Student: The target is chorismate mutase: MRPFSLVALAALSLAGCTTTSTDSPALAPLLDAIEQRLSLAEDVALHKWDQGQPVQATQREQQVLAHVRAAAPAYGLTPQRAEAFFADQIEANKLVQYTLLSRWHRQGVAPDTPRQDLQQQLRPQLDRLQATLLGQLATFEQQPPRACAARLADALASRPVDNLTRNALIRATGQLCDKP

The starting design is an antibody Fv: VH: EVQLQESGPSLVKPSQTLSLTCSVTGDSIFGDSSSWIRKFPGNKLEYMGYIRFNGKASYHPSLKSRISITRDTSKNQHYLQLSSVTTEDTATYYCANGNRRYWGEGTLVTVSA VL: DIVLTQSPATLSVTPGDSVSLSCRASQSVSKLLHWYQQKSHESPRLLIKYAKDLLSGIPSRFSGSGSGTDFTLSINSVETEDFGMYFCQQSGGSPLTFGGGTKLEIK

Computed backbone of the complex, before any changes:
Amino acid sequence: MRPFSLVALAALSLAGCTTTSTDSPALAPLLDAIEQRLSLAEDVALHKWDQGQPVQATQREQQVLAHVRAAAPAYGLTPQRAEAFFADQIEANKLVQYTLLSRWHRQGVAPDTPRQDLQQQLRPQLDRLQATLLGQLATFEQQPPRACAARLADALASRPVDNLTRNALIRATGQLCDKP
Amino acid sequence: EVQLQESGPSLVKPSQTLSLTCSVTGDSIFGDSSSWIRKFPGNKLEYMGYIRFNGKASYHPSLKSRISITRDTSKNQHYLQLSSVTTEDTATYYCANGNRRYWGEGTLVTVSA
Amino acid sequence: DIVLTQSPATLSVTPGDSVSLSCRASQSVSKLLHWYQQKSHESPRLLIKYAKDLLSGIPSRFSGSGSGTDFTLSINSVETEDFGMYFCQQSGGSPLTFGGGTKLEIK
Repeated sequence: MRPFSLVALAALSLAGCTTTSTDSPALAPLLDAIEQRLSLAEDVALHKWDQGQPVQATQREQQVLAHVRAAAPAYGLTPQRAEAFFADQIEANKLVQYTLLSRWHRQGVAPDTPRQDLQQQLRPQLDRLQATLLGQLATFEQQPPRACAARLADALASRPVDNLTRNALIRATGQLCDKP
Repeated sequence: EVQLQESGPSLVKPSQTLSLTCSVTGDSIFGDSSSWIRKFPGNKLEYMGYIRFNGKASYHPSLKSRISITRDTSKNQHYLQLSSVTTEDTATYYCANGNRRYWGEGTLVTVSA
Repeated sequence: DIVLTQSPATLSVTPGDSVSLSCRASQSVSKLLHWYQQKSHESPRLLIKYAKDLLSGIPSRFSGSGSGTDFTLSINSVETEDFGMYFCQQSGGSPLTFGGGTKLEIK
């Protein structure tokens, strides 16, 4: 009579069950990096409030996309894929800025949070995060989740963020699960 | 109209933690910052810290080791915790929105043995 | 910390007088200087944002001026409801700081 190893079978089942919720280990770090870039949007909006400048910065946005296209091959990304992803990052950041500025205009005044200089402080931070995001996107592309759209939806829904940040994350990932 | 109201104990013993709640009515705190300010005897005002719409808090450096500002957006409330209080923390505590257009009525907290 | 020095500490006036209250910053805060009124037993009330922008609902007898380090709150023809404390506050640097206040009182 062979002794049965229910304990061994149970251990294998538990190991399998505990890893299925993380079958795309690159998704959470990518979302973390996106959220980090979005966290600068209020400071950019405060600068634009103080200076009376529009949120739309077409020339700067085109420069960012051109730099992203040029940098993409070094990460193993096509220029078109990297550009589509960063267009979503730009639009998500603008979603946050427009939402905040709309509320401040209704209230007649913006928060008096200490300001960061756009050129000397904010743009260097955004540029550093560009490199981080290209790296995280490249890592995500190596191990995309099987049902990508469903896994992304679950990750976005369960993320412990406020509704504005969640909506911006949704916008920022709008093309993430697109087929090549 | 936006209204803010502080609530919590009026008397706290030294070394205890002061805990205050700010309840907001008339608008959502979604998309706005919130702050705590205190007024010492002698009319000195101190900005204690704020919490951004995204939940990130920043604090006055002198308070950083003993202060926590948090919120519950579903209850439309902000919270102040100040640990290890001394008699020097006796003040009137105010909550305000991020642009300080709207203030609570203030609550006097006395720290005394 | 950016120190805001308000002068005078006390200003005694008769209703109808015009007055100016000074706030001086220890370093430039650009236009990021705001003015509050606080009457006895009330919360602070924001009057002026960004040195000179009057909030809606604040009487036009209040005005602000200045930039950089020197700022002034002016009240043209003081009314009886204007008596109380006036504070300046800066948001140009961290941490945010308030001035020590000017008490406007009846002579």

How does it sit?

Tutor: Every structure and binding effect here is computed, not measured. With each chain numbered sequentially, heavy-chain Arg52 forms salt bridges with target Glu42 and Asp43, while heavy-chain Phe53 rests on a patch including target Leu100 and Leu164. Heavy-chain CDR1 meets target Arg103, and both CDR3 loops gather around the target loop carrying Asp112, Pro114 and Arg115.

Student: In the first trial, does serine in place of heavy-chain Asp27 damage the interface?

Tutor: No, predicted binding holds. This CDR1 aspartate only grazes target Arg106, and serine makes no lasting contact, so there seems little to lose. The parent, meaning the best design so far, changes only when a trial improves on it.

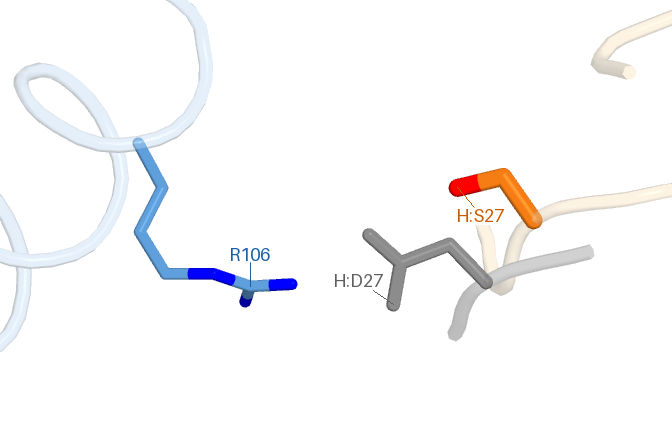
Serine in place of heavy-chain Asp27 near target Arg106, with the old side chain gray, the new orange and target residues blue. Here and below, any dashes link polar atoms that lie close in one sampled model; the discussion ignores those that don't recur across predictions.

Student: Does leucine in place of heavy-chain Phe30 weaken the interaction?

Tutor: No, the modelled interaction is essentially unaffected. Phenylalanine lies against target Asn163 and shares a backbone hydrogen bond with target Arg103. Leucine merely brushes target Arg103 and Asp162, so the ring appears dispensable.

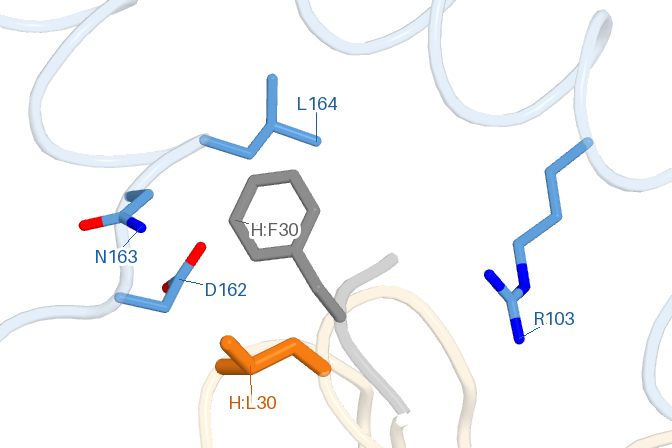
Leucine in place of heavy-chain Phe30, with target Arg103, Asp162 and Asn163.

Student: Take asparagine in place of heavy-chain Arg52 with lysine in place of heavy-chain Asn54. Which binds more tightly, variant or parent?

Tutor: The parent, by a large predicted margin. In CDR2, Arg52 pairs with target Glu42 and Asp43, whereas Asn54 hardly reaches the target. Losing those salt bridges is a plausible cause, but the edits come together and the variant cannot be placed reliably.

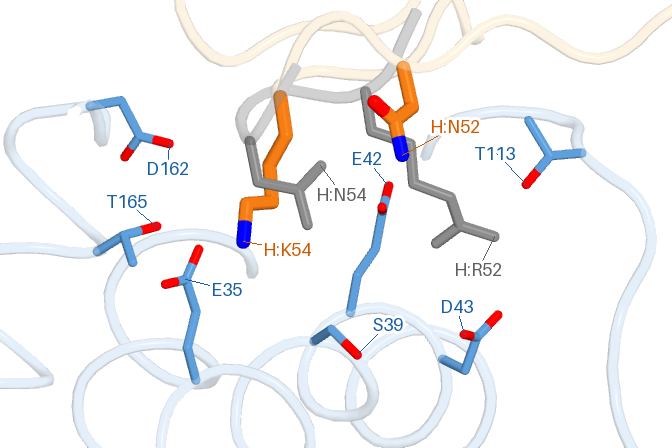
Asparagine and lysine in place of heavy-chain Arg52 and Asn54, with target Glu42, Asp43 and Asp162.

Student: Suppose I claim that aspartate in place of heavy-chain Phe30 makes a better binder. Do you agree?

Tutor: I agree, it is predicted to bind better, and it becomes the parent. Aspartate keeps phenylalanine's contacts and adds a hydrogen bond to target Asn163. That bond, which neither phenylalanine's nor leucine's side chain can make, may outweigh the nearby like charge of target Asp162.

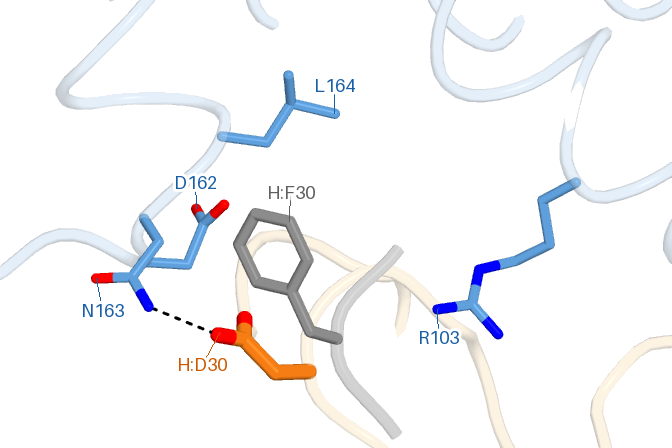
Aspartate in place of heavy-chain Phe30, with target Arg103, Asp162 and Asn163.

Student: Does the variant with glutamine in place of heavy-chain Arg101 lose affinity?

Tutor: No, computed affinity is preserved, and the parent stays. Either residue at this CDR3 position only skims target Gln107. Elsewhere, heavy-chain Asn99 loses its hydrogen bond to that glutamine while the light chain gains bonds to target Asp112 and Arg115, perhaps an even trade.

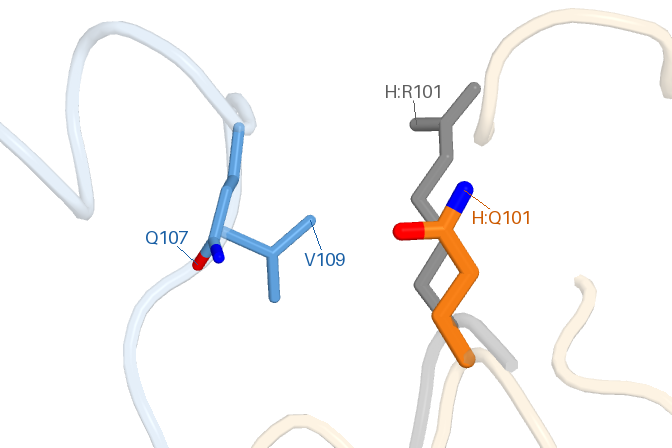
Glutamine in place of heavy-chain Arg101, with target Gln107 and Val109.

Student: Briefly, how does glycine in place of heavy-chain Asn99 change binding?

Tutor: It leaves predicted binding as is, so it is not kept. Asparagine hydrogen-bonds to target Gln107 and the backbone of target Val109; glycine just grazes target Ala110 through Asp112. Such bonds may bring little net benefit, since polar groups give up water to form them.

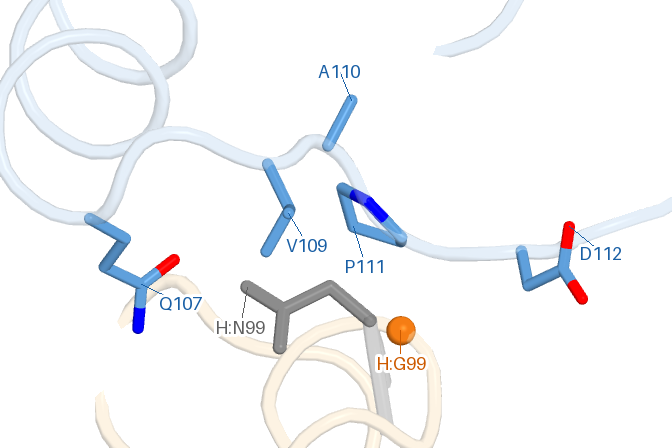
Glycine in place of heavy-chain Asn99, with target Gln107, Val109 and Pro111.

Student: Can you tell me whether arginine in place of light-chain Ser94 harms the interface?

Tutor: Yes, binding is expected to suffer. Both residues sit against target Pro114 from CDR3, so the contacts do not explain the drop.

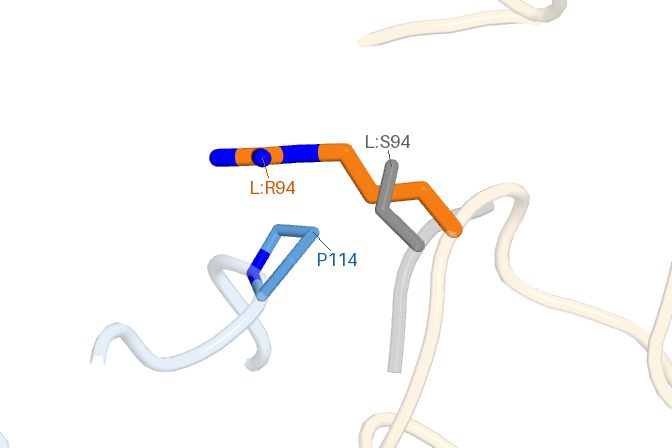
Arginine in place of light-chain Ser94, with target Pro114.

Student: Does histidine in place of light-chain Gly92 weaken the interaction?

Tutor: No, the modelled interaction tightens, and the edit carries forward. Glycine has no stable contact, whereas histidine makes a backbone-to-backbone hydrogen bond with target Arg115, and light-chain Ser91 gains a bond to target Asp112. Replacing flexible glycine may steady CDR3 in a shape that suits the target loop.

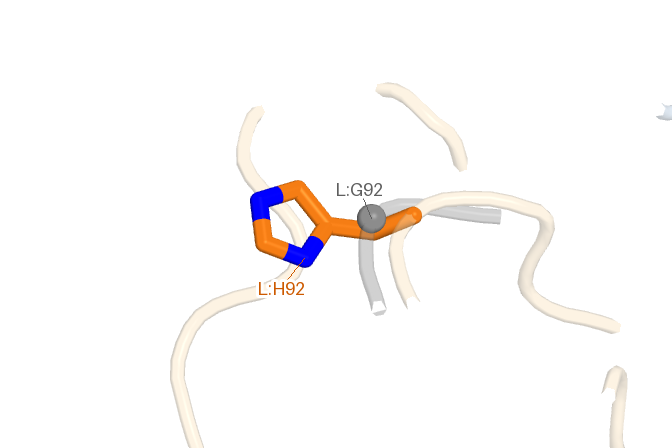
Histidine in place of light-chain Gly92, with no target residue near enough to draw.

Student: Compare the parent with a variant carrying tyrosine in place of heavy-chain Phe53 and phenylalanine in place of light-chain Ser91. Which binds more tightly?

Tutor: Neither; they look equivalent in the predictions, so the parent stands. Tyrosine preserves the ring's packing against target Glu42, Leu100, Asp162 and Leu164. Light-chain Phe91 trades a hydrogen bond to target Asp112 for packing and a backbone bond with target Arg115, while light-chain His92 loses its own bond there.

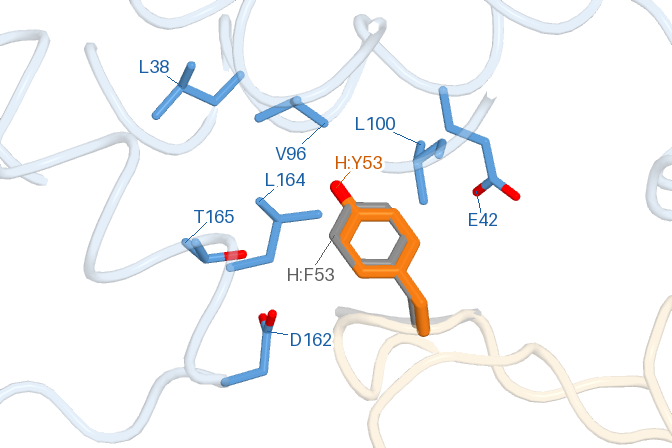
Tyrosine in place of heavy-chain Phe53, with target Glu42, Leu100 and Leu164.

Student: Say that leucine in place of heavy-chain Gly31, with glutamine in place of heavy-chain Arg101, beats the parent. Agree or disagree?

Tutor: Agree, predicted binding is better, and both edits are kept. Glycine scarcely reaches the target, but leucine nestles against target Thr99, Arg103 and Leu164. Glutamine settles on target Val109, while heavy-chain Asp30 loses both its bond to target Asn163 and its closeness to target Asp162. Since glutamine alone is neutral on an earlier parent, leucine's added nonpolar surface is the likelier cause, though it is never tried alone.

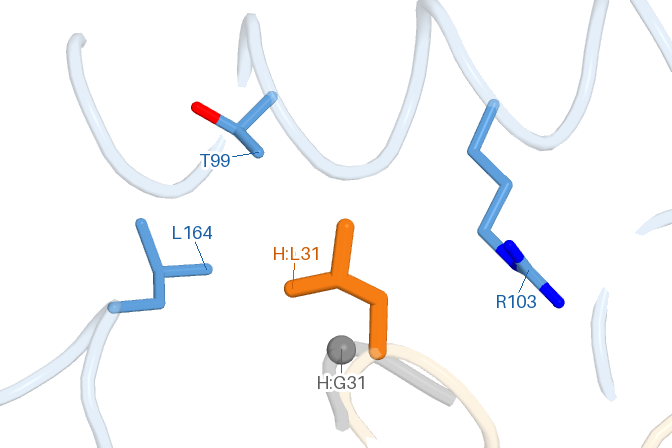
Leucine in place of heavy-chain Gly31, with target Thr99, Arg103 and Leu164.

Student: Is affinity lost with isoleucine in place of heavy-chain Ser28 and leucine in place of heavy-chain Phe53?

Tutor: Yes, computed affinity falls sharply. Isoleucine gives up only a faint touch on target Arg103, but leucine fails to reproduce the ring's packing, and heavy-chain Leu31 comes away from target Thr99 and Leu164. The patch probably prefers a broad aromatic face, although this trial cannot separate the edits.

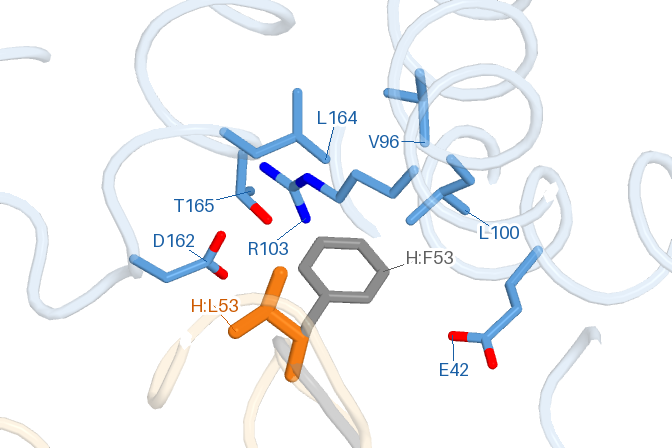
Leucine in place of heavy-chain Phe53, with target Glu42, Leu100 and Leu164.

Student: How do tyrosine in place of heavy-chain Arg52 and lysine in place of light-chain Ser91 change binding?

Tutor: They erode predicted binding severely, and no trustworthy bound arrangement emerges. The edits remove the arginine that pairs with target Glu42 and Asp43 and the serine that bonds to target Asp112. Either could matter, though replacing Arg52 again accompanies a large loss.

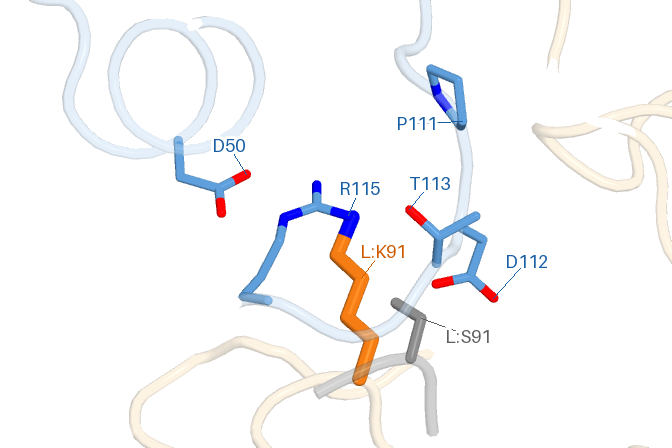
Lysine in place of light-chain Ser91, with target Asp112 and Arg115.

Student: Do serine in place of heavy-chain Asn54 and serine in place of light-chain Lys31 damage the interface?

Tutor: Yes, modelled binding suffers. Heavy-chain position 54 stays marginal, light-chain CDR1 loses a glancing contact with target Asp50, and light-chain Leu96 slips off target Asp112. Lost attraction between lysine and Asp50 might contribute, but these small changes leave the cause unclear.

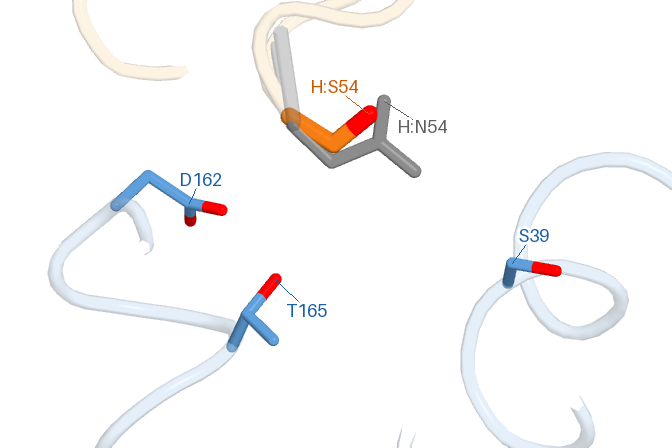
Serine in place of heavy-chain Asn54, with target Ser39, Asp162 and Thr165.

Student: Do glycine in place of heavy-chain Asn99 and phenylalanine in place of light-chain Ser91 weaken the interaction?

Tutor: No, the predicted interaction tightens, and both carry forward. Glycine gives up packing against target Val109. Phenylalanine loses serine's hydrogen bond but lies against both target Asp112 and Arg115. Other contacts shift: heavy-chain Tyr47 bonds to target Asp112 as heavy-chain Gly98 lets go, heavy-chain Ser33 meets target Pro111, and heavy-chain Asp27 pairs with target Arg106. Each edit appears in an earlier neutral trial, so together they may let the target loop settle differently, though the parent also differs.

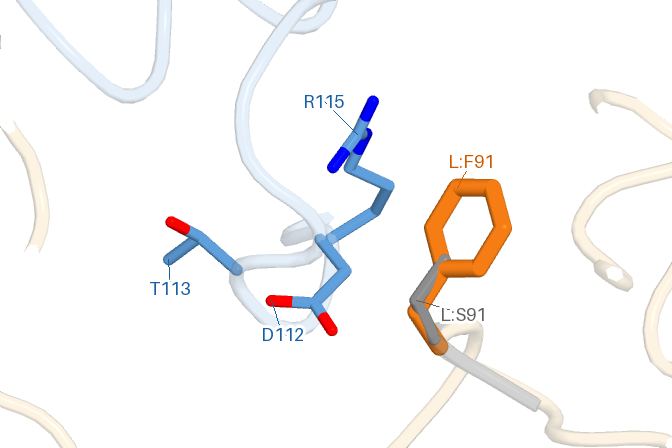
Phenylalanine in place of light-chain Ser91, with target Asp112, Thr113 and Arg115.

Student: Which design is best overall?

Tutor: That one, with a confidently modelled interface and far better predicted binding than the start. It carries heavy-chain Asp30, Leu31, Gly99 and Gln101, and light-chain Phe91 and His92: VH: EVQLQESGPSLVKPSQTLSLTCSVTGDSIDLDSSSWIRKFPGNKLEYMGYIRFNGKASYHPSLKSRISITRDTSKNQHYLQLSSVTTEDTATYYCANGGRQYWGEGTLVTVSA VL: DIVLTQSPATLSVTPGDSVSLSCRASQSVSKLLHWYQQKSHESPRLLIKYAKDLLSGIPSRFSGSGSGTDFTLSINSVETEDFGMYFCQQFHGSPLTFGGGTKLEIK

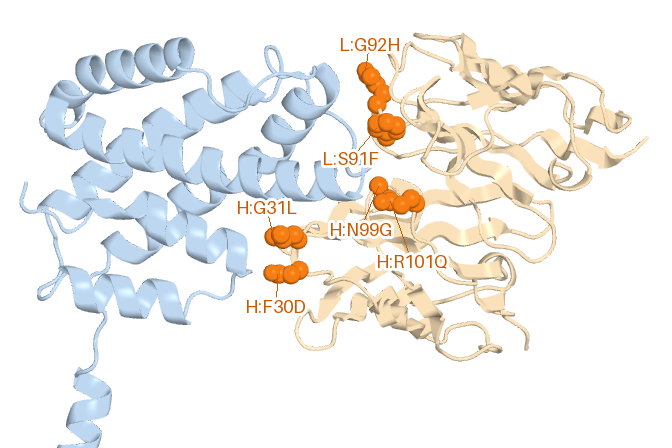
The final complex, with the target pale blue, the binder pale orange and side chains that differ from the start as orange spheres.

Student: What does this target want from a binder?

Tutor: The predictions favor arginine at heavy-chain 52 for target Glu42 and Asp43, and an aromatic ring at heavy-chain 53 for target Leu100 and Leu164. Around target Arg103, they favor leucine at heavy-chain 31, with heavy-chain Asp27 and Asp32 supplying salt bridges. Heavy-chain Asp30 helps when introduced, though its contacts do not persist.

Target Asp112 is held by heavy-chain Arg100's charge and by hydrogen bonds from heavy-chain Tyr47 and light-chain Gln89. Along that loop, the predictions favor light-chain His92, and light-chain Phe91 paired with heavy-chain Gly99.

They disfavor arginine at light-chain 94 and, on evidence from paired edits only, replacing heavy-chain Arg52, removing the ring at heavy-chain 53, or shortening heavy-chain Asn54 and light-chain Lys31 together.